# Mutations in a nanobody designed against a response regulator receiver protein

The starting design is a 113-residue nanobody (VHH) that sits against a largely acidic face of a response regulator receiver protein from Candidatus Halobonum tyrrellensis. All structures and binding effects described here are computed, not observed in experiments.

Target sequence: MLIVDDDPGVRDLHAAFLDPDYRVVTADTGDRALDLFDATVDVVLLDRQLGRSTGREVLDRIRDRGFDCRVAMVSALPFDADVADAPIDDYLTKPVSREQLAGTVDRLLARDGRGRRRTGRSDPSAR

Starting nanobody: DVQLVESGGGLVQPGGSLRLSCAASESLSSLGPMAWYRQGPGEQRELVAVITSFDQTAYADSVKGRFTISRDNAKNMVYLLMSNLRPEDTAVYYCNRNRRDPWGQGTQVTVSS

Structure prediction before any mutation:
């Protein structure tokens, strides 16, 4: 999966949330993201603001190349008309918890029949 | 296997109001953003309103200031409050998550004098 965010702290944090269960590649710019992108990328976590470019521009270029990977936008900006009808699969507003991010990725992969596996988890439920 | 069931449509006069409801078979928090779309006769479905998991909203320009989308996670319901209805709002209204198949049957709204 690919994480695109120009904030190194956010990028490292989100990678750490997912890294135990997924292979994660990160990019700090839209141009770098498009250089790293190929048909093997299943999920993109995409910031709307990427310094010199926008996440919407990156999304449009991914879709123009004919890729239909799952895209979740992850942004400090409120959801608005600029992205309301964009071909995205989810929208998360920063700050994002581990549960929110992992849960979103799990849902996006399950739609493709690509569920992740959890190992060693026991249910501590209060039966 | 999420089921989304639309209701609350009807015949209303111009200037009137309706509240549409969308019942979800699963937790809304697990579904992500929810939206209302509409389709007039011979037209493509257009986005009307979207609400995120964190209650952020966006609206089509044609309905801004007249329509309000909301969600109730405890009831697994998404609502569309439509006010000051106009004849051009006549359409079948659909609840959906991010334009995914399958679509529900929708609920008809008819605005006629």
């Amino acid at each position: 999966m690919l994480i695109v965010d120009d904030d190194p702290g956010v990028r490292d944090l989100h990678a750490a949330f997912l890294d135990p269960d997924y292979r994660v590649v990160t990019a700090d710019t839209g141009d770098r993201a498009l250089d790293l992108f190929d048909a093997t990328v299943d999920v993109v976590l995409l910031d709307r603001q990427l310094g010199r470019s926008t996440g919407r521009e990156v999304l449009d270029r991914i879709r123009d190349r004919g890729f239909d990977c799952r895209v979740a936008m992850v942004s400090a900006l409120p959801f608005d008309a600029d992205v309301a009808d964009a071909p995205i699969d989810d929208y998360l507003t920063k700050p994002v918890s581990r549960e929110q991010l992992a849960g979103t990725v799990d849902r996006l992969l399950a739609r493709d029949g690509r569920g992740r596996r959890r190992t060693g988890r026991s249910d501590p439920s209060a039966r | 296997d999420v089921q989304l069931v639309e209701s609350g449509g009807g015949l209303v006069q111009p200037g009137g109001s309706l509240r549409l409801s969308c019942a979800a078979s699963e937790s809304l928090s697990s579904l992500g953003p929810m939206a209302w779309y509409r389709q007039g006769p011979g037209e493509q479905r257009e986005l009307v309103a979207v609400i995120t998991s964190f209650d952020q909203t966006a609206y089509a320009d044609s309905v801004k200031g007249r329509f309000t989308i909301s969600r109730d996670n405890a009831k697994n319901m998404v609502y569309l409050l439509m006010s000051n209805l106009r004849p051009e709002d006549t359409a079948v209204y659909y609840c959906n998550r991010n334009r995914r198949d399958p679509w529900g049957q929708g609920t008809q709204v008819t605005v006629s004098s």

Numbering is sequential along each chain, not an antibody scheme. Target residues are labelled as such, and all others are the nanobody's.

In CDR2, Val50, Thr52, Gln56 and Ala58 gather around target Phe79, while Phe54 rests on target Gln100. Framework Leu47 lies against target Ala84 and Asp85, and CDR1 Pro33 against target Asp90. In CDR3, Asn98 hydrogen-bonds to the backbone of target Ile88, and Arg99 and Arg100 form salt bridges with target Asp85 and Asp89, respectively.

1. The predicted effect of Val50 to Ile on binding is detrimental. Valine packs against target Phe79 and Ala84, and the extra carbon may crowd that space. The variant has no reliable pose in which to check this.

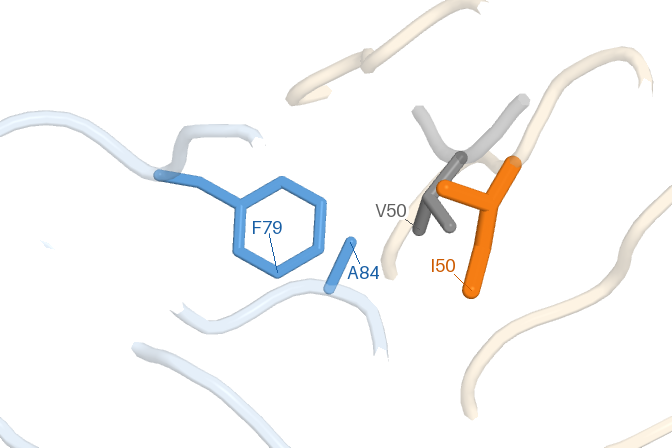
Val50 to Ile beside target Phe79 and Ala84, with the old side chain gray, the new one orange and target residues blue. Each close-up shows one of several predicted models, with close polar atoms joined by dashes; the text follows the consensus of the predictions, so the two can differ.

2. With Thr52 to Asn and Asn98 to Leu together, we'd expect weaker binding than for the best design so far. Thr52 touches target Phe79 and Asn98 bonds to the target backbone, but the variant cannot be placed confidently, and the two effects are not separated.

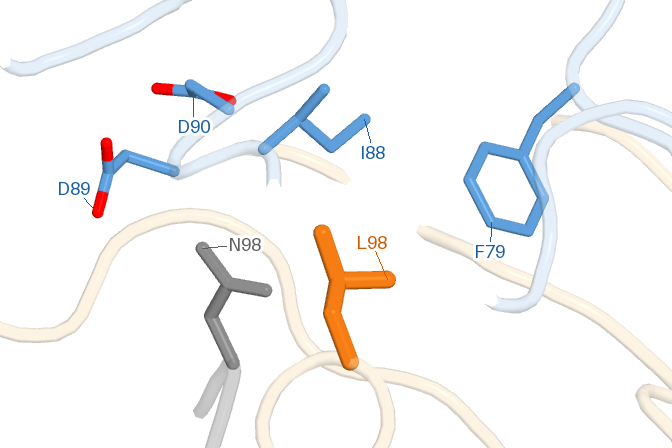
Asn98 to Leu with target Phe79, Ile88, Asp89 and Asp90.

3. Modeling suggests that, with Asn98 to Leu alone, the nanobody loses affinity. The pose is again uncertain. Leucine's side chain cannot hydrogen-bond, so losing asparagine's link to the backbone of target Ile88 is a plausible cause.

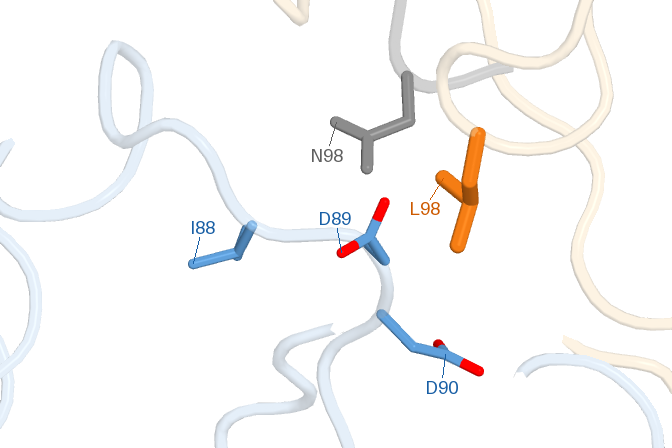
Asn98 to Leu near target Ile88, Asp89 and Asp90.

4. The computed effect of Arg99 to Pro is unfavorable. Proline removes the charge that pairs with target Asp85 and restricts the CDR3 backbone. Either could matter, but no dependable pose emerges.

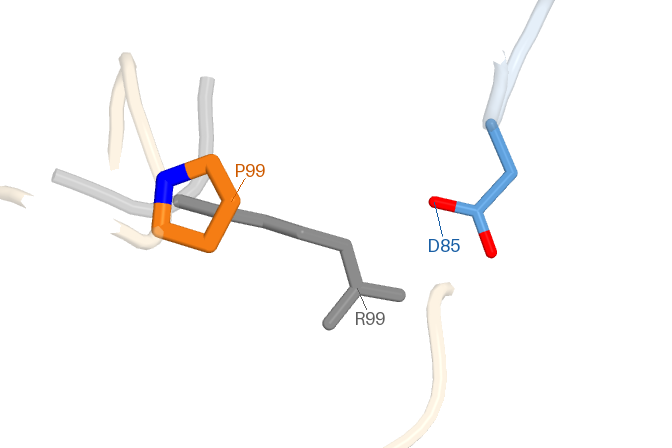
Arg99 to Pro near target Asp85, with the variant laid onto the earlier design's pose.

5. For Gly32 to Ser, we'd expect stronger binding than for the starting design, and the mutation is carried forward. Glycine makes no consistent contact, whereas serine hydrogen-bonds to target Asp90 and, through its backbone, to target Arg111. Pro33 leaves target Asp90, and Arg97 gains a salt bridge with target Asp89 while approaching the like-charged target Arg70. The benefit may therefore come partly from a shifted fit.

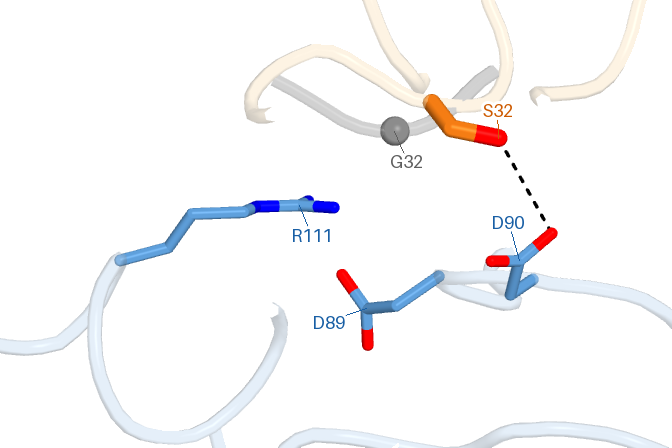
Gly32 to Ser with target Asp89, Asp90 and Arg111, the old binder laid onto the new pose.

6. Modeling suggests that Phe54 to Asn costs much of the affinity. In the best design so far, the ring packs on target Leu92 in a strand. The shorter, polar asparagine may not reach it, although the variant's placement is unresolved.

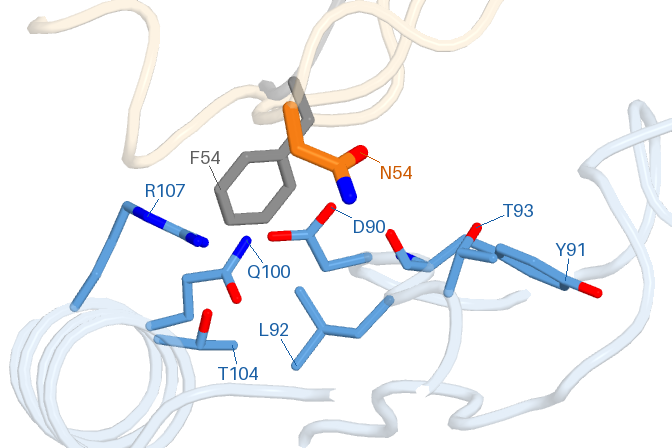
Phe54 to Asn near target Leu92, Gln100 and Arg107.

7. The predicted effect of Gln56 to Phe is strongly detrimental. Glutamine both lies against target Phe79 and hydrogen-bonds to target Thr93. A phenyl ring cannot make that bond and may be too bulky, but there is no trustworthy pose to confirm either explanation.

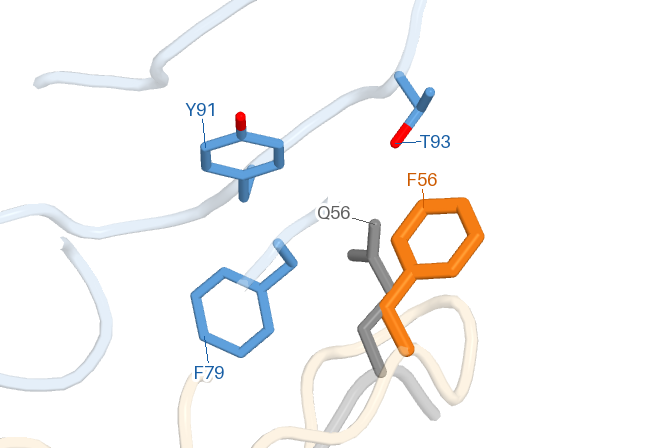
Gln56 to Phe near target Phe79, Tyr91 and Thr93.

8. For Pro33 to Leu, we'd expect far stronger binding, and this variant becomes the best design so far. Proline rests on target Asp89, whereas leucine reaches target Phe79, Ile88 and Asp90. Unlike proline, it has a backbone NH, and it forms a backbone-to-backbone hydrogen bond with target Asp89. This pairing and the hydrophobic packing probably explain the gain. Ser32 moves its hydrogen bond from target Asp90 to the backbone of target Asp89, the Ser53 backbone bonds to target Asp90, and Phe54 regains target Gln100. Arg97 loses its salt bridge.

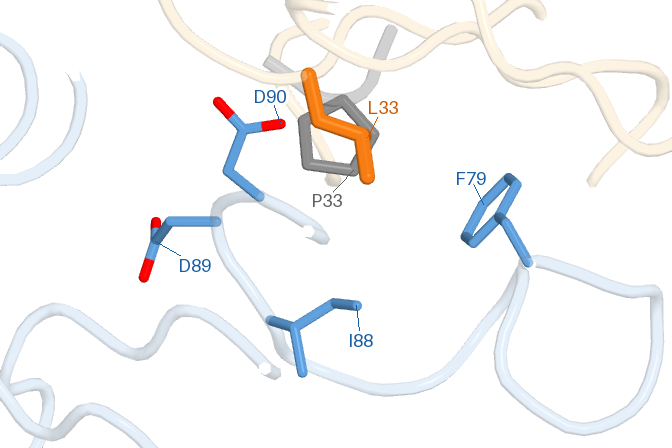
Pro33 to Leu among target Phe79, Ile88, Asp89 and Asp90.

9. Modeling suggests that Ser53 to Asn lowers affinity. Serine hydrogen-bonds to target Asp90 through both backbone and side chain, while asparagine keeps only the backbone bond. The short hydroxyl appears better placed for this carboxylate.

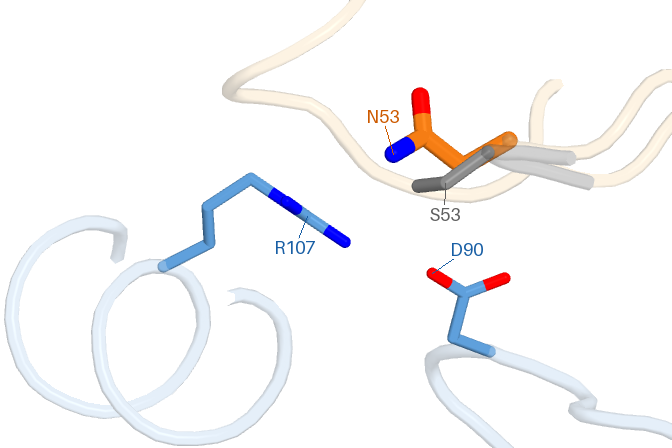
Ser53 to Asn near target Asp90 and Arg107.

10. The computed effect of Thr52 to Ile is strongly unfavorable. Isoleucine keeps threonine's contact with target Phe79 and adds target Tyr91. However, Ser32 and Leu33 lose their bonds to the backbone of target Asp89, and Ser32 returns to target Asp90. The added bulk seems to displace CDR1.

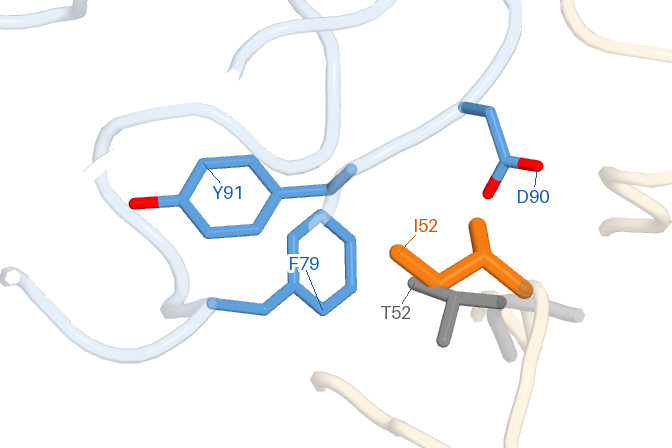
Thr52 to Ile beside target Phe79, Asp90 and Tyr91.

11. With Phe54 to Tyr and Arg100 to Leu, we'd expect far weaker binding. Tyrosine preserves the ring's packing and adds hydrogen bonds to target Arg107 and the backbone of target Gln100. Leu100 still touches target Asp89 but gives up arginine's salt bridge there and its bonds to the backbone of target Asp68 and Cys69. Those losses are the likelier cause, though neither mutation is tested alone.

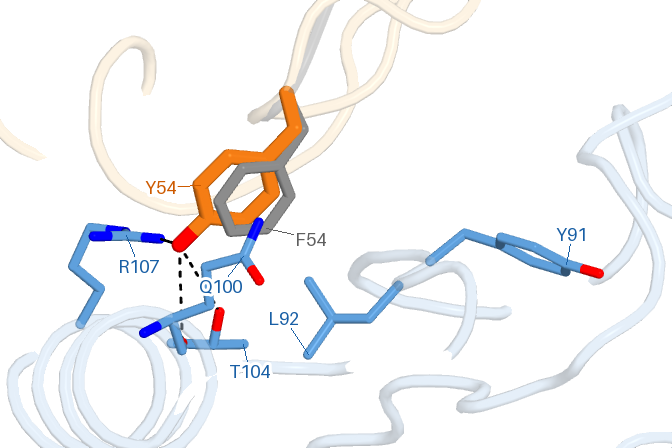
Phe54 to Tyr near target Leu92, Gln100 and Arg107.

12. Modeling suggests that Val50 to Leu with Arg97 to Ile sharply reduces affinity. Leu50 still meets target Phe79 and Ala84, but Leu47 loses target Asp85. Ile97 removes a positive charge near target Arg70 and only grazes target Arg111. Crowding at position 50 would agree with round 1, but either mutation could be responsible.

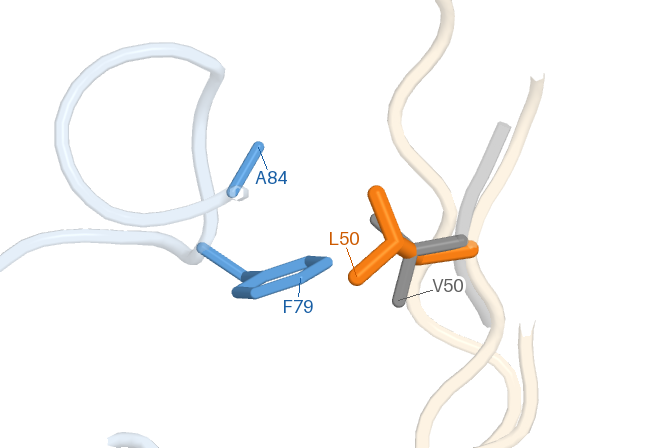
Val50 to Leu beside target Phe79 and Ala84.

13. The predicted effect of Phe54 to Gln is about neutral, and phenylalanine stays. Glutamine loses target Gln100 but still packs on target Leu92 and bonds to the backbone of target Thr93. Gln56 gains a bond to the backbone of target Phe79, while Ser32 loses its own to target Asp89. Given round 6, reach may matter more here than aromaticity.

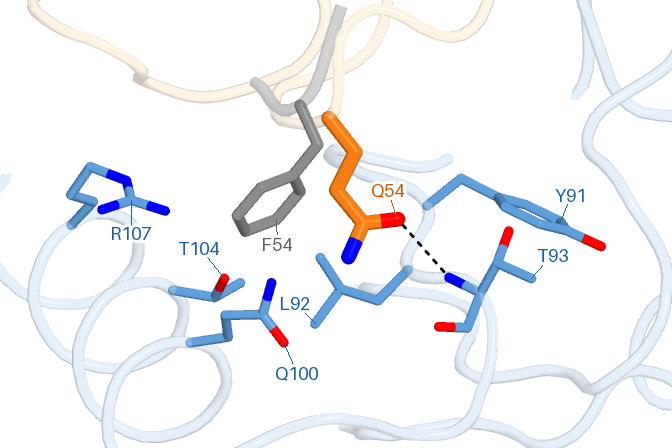
Phe54 to Gln near target Leu92, Thr93 and Gln100.

14. For Asn98 to Arg, we'd expect much weaker binding than for the best design so far. Asparagine bonds to the backbone of target Ala86 and Ile88, whereas the longer arginine bonds to that of target Asp85 and Ala86. Arg99 also loses its salt bridge with target Asp85. As in round 3, a compact polar group that meets target Ile88 appears preferable.

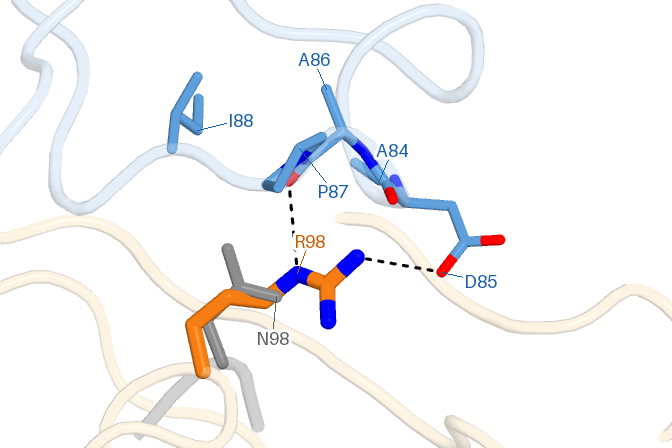
Asn98 to Arg along target residues Ala84 to Ile88.

15. Modeling suggests that Ser53 to Pro causes a large loss of affinity. Proline packs against target Asp90 and Arg107, but has neither a hydroxyl nor a backbone NH to donate to the aspartate. Losing the backbone bond as well may explain why it fares worse than asparagine.

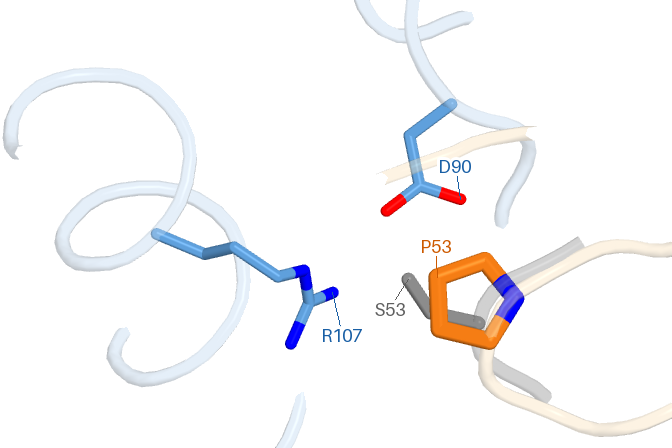
Ser53 to Pro beside target Asp90 and Arg107.

16. The predicted effect of Leu33 to His with Phe54 to Lys is strongly detrimental. Polar side chains replace the hydrophobic ones that cover target Phe79, Ile88 and Leu92. No convincing pose is found, and each mutation's share is unknown.

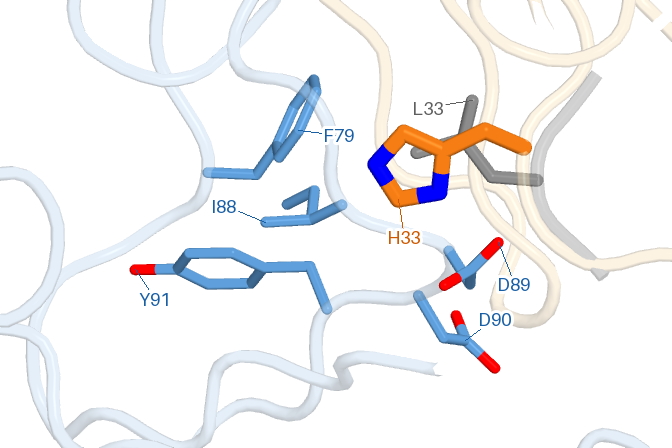
Leu33 to His among target Phe79, Ile88, Asp89 and Asp90.

17. With Phe54 to Lys and Arg99 to Glu, we'd expect far weaker binding. Lysine gives up target Leu92 and Gln100 and brings a positive charge near target Arg107. Glu99 cannot pair with target Asp85 and makes no lasting contact. Both mutations may contribute, and new packing of Ser30 on target Arg107 does not compensate.

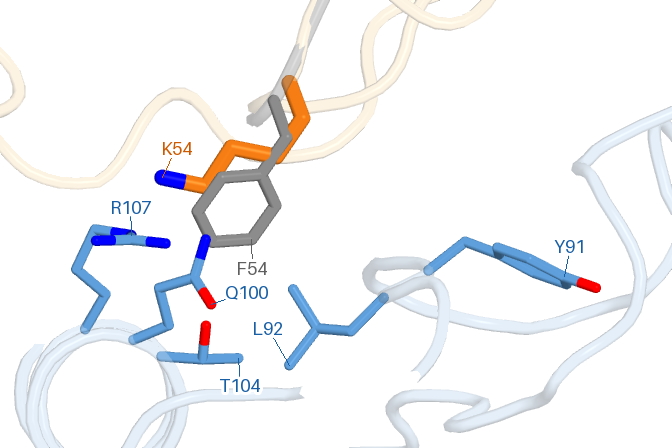
Phe54 to Lys near target Leu92, Gln100 and Arg107.

18. Modeling suggests that, with Phe54 to Arg, the nanobody loses affinity. Like lysine, arginine abandons the ring's packing and sits close to target Arg107. This single mutation supports the inference that a positive side chain suits the site poorly.

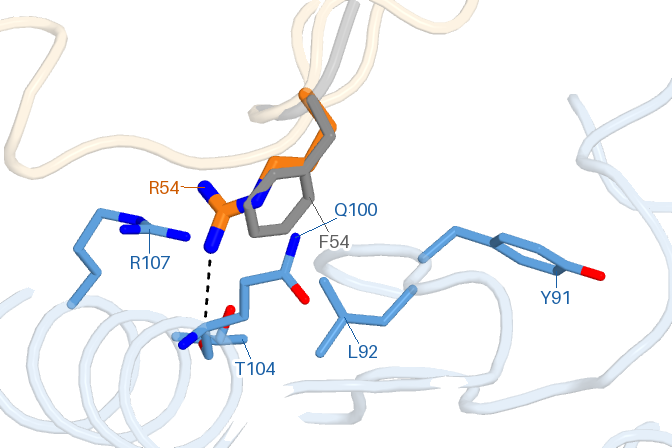
Phe54 to Arg near target Leu92, Gln100 and Arg107.

19. The computed effect of Ser32 to Gly with Ala58 to Glu is favorable, and both are kept. Glycine gives up serine's bond to the backbone of target Asp89 and only brushes the surface. Glu58 retains alanine's contacts with target Phe79 and Asp80 and extends to target Ala81 and Ala84. Broader packing may outweigh placing an acid beside an aspartate, but neither mutation is isolated.

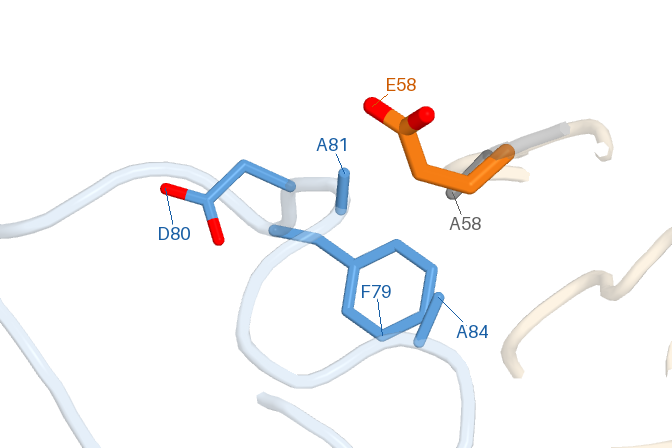
Ala58 to Glu against target Phe79, Asp80, Ala81 and Ala84.

The best design overall comes from round 19. With position 32 back to glycine, it differs from the start only by Pro33 to Leu and Ala58 to Glu. Its interface is modelled with confidence, and its predicted binding is far stronger than the starting design's.

Final nanobody: DVQLVESGGGLVQPGGSLRLSCAASESLSSLGLMAWYRQGPGEQRELVAVITSFDQTEYADSVKGRFTISRDNAKNMVYLLMSNLRPEDTAVYYCNRNRRDPWGQGTQVTVSS

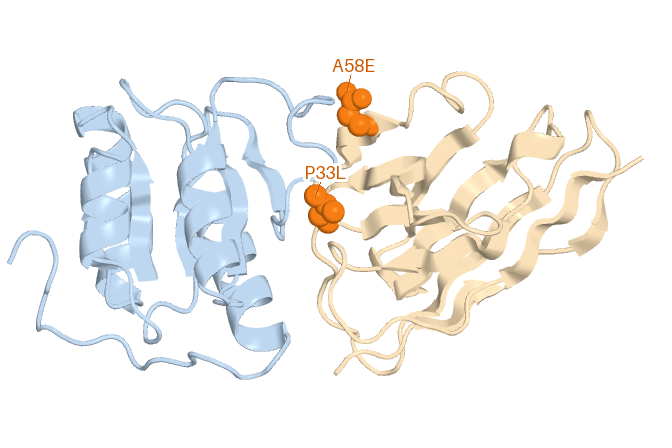
The final complex, with the target pale blue, the nanobody pale orange and side chains that differ from the start as orange spheres.

Against this target, the predictions favor close packing around target Phe79 and Ile88. Leucine at position 33 supplies this along with backbone pairing to target Asp89. Compact Val50 and Thr52, hydrogen-bonding Gln56 and the longer Glu58 complete the patch, although Glu58 is assessed only alongside another mutation. Position 54 is best served by an uncharged side chain that reaches target Leu92, such as phenylalanine or glutamine.

Around that patch, the predictions favor small polar groups and matched charges: Ser53 for target Asp90, Asn98 for the backbone of target Ile88, Arg99 for target Asp85 and, on less direct evidence, Arg100 for target Asp68 and Asp89. They disfavor added bulk at positions 50, 52, 56 and 98, proline at 33, 53 or 99, and a positive charge at 54 beside target Arg107.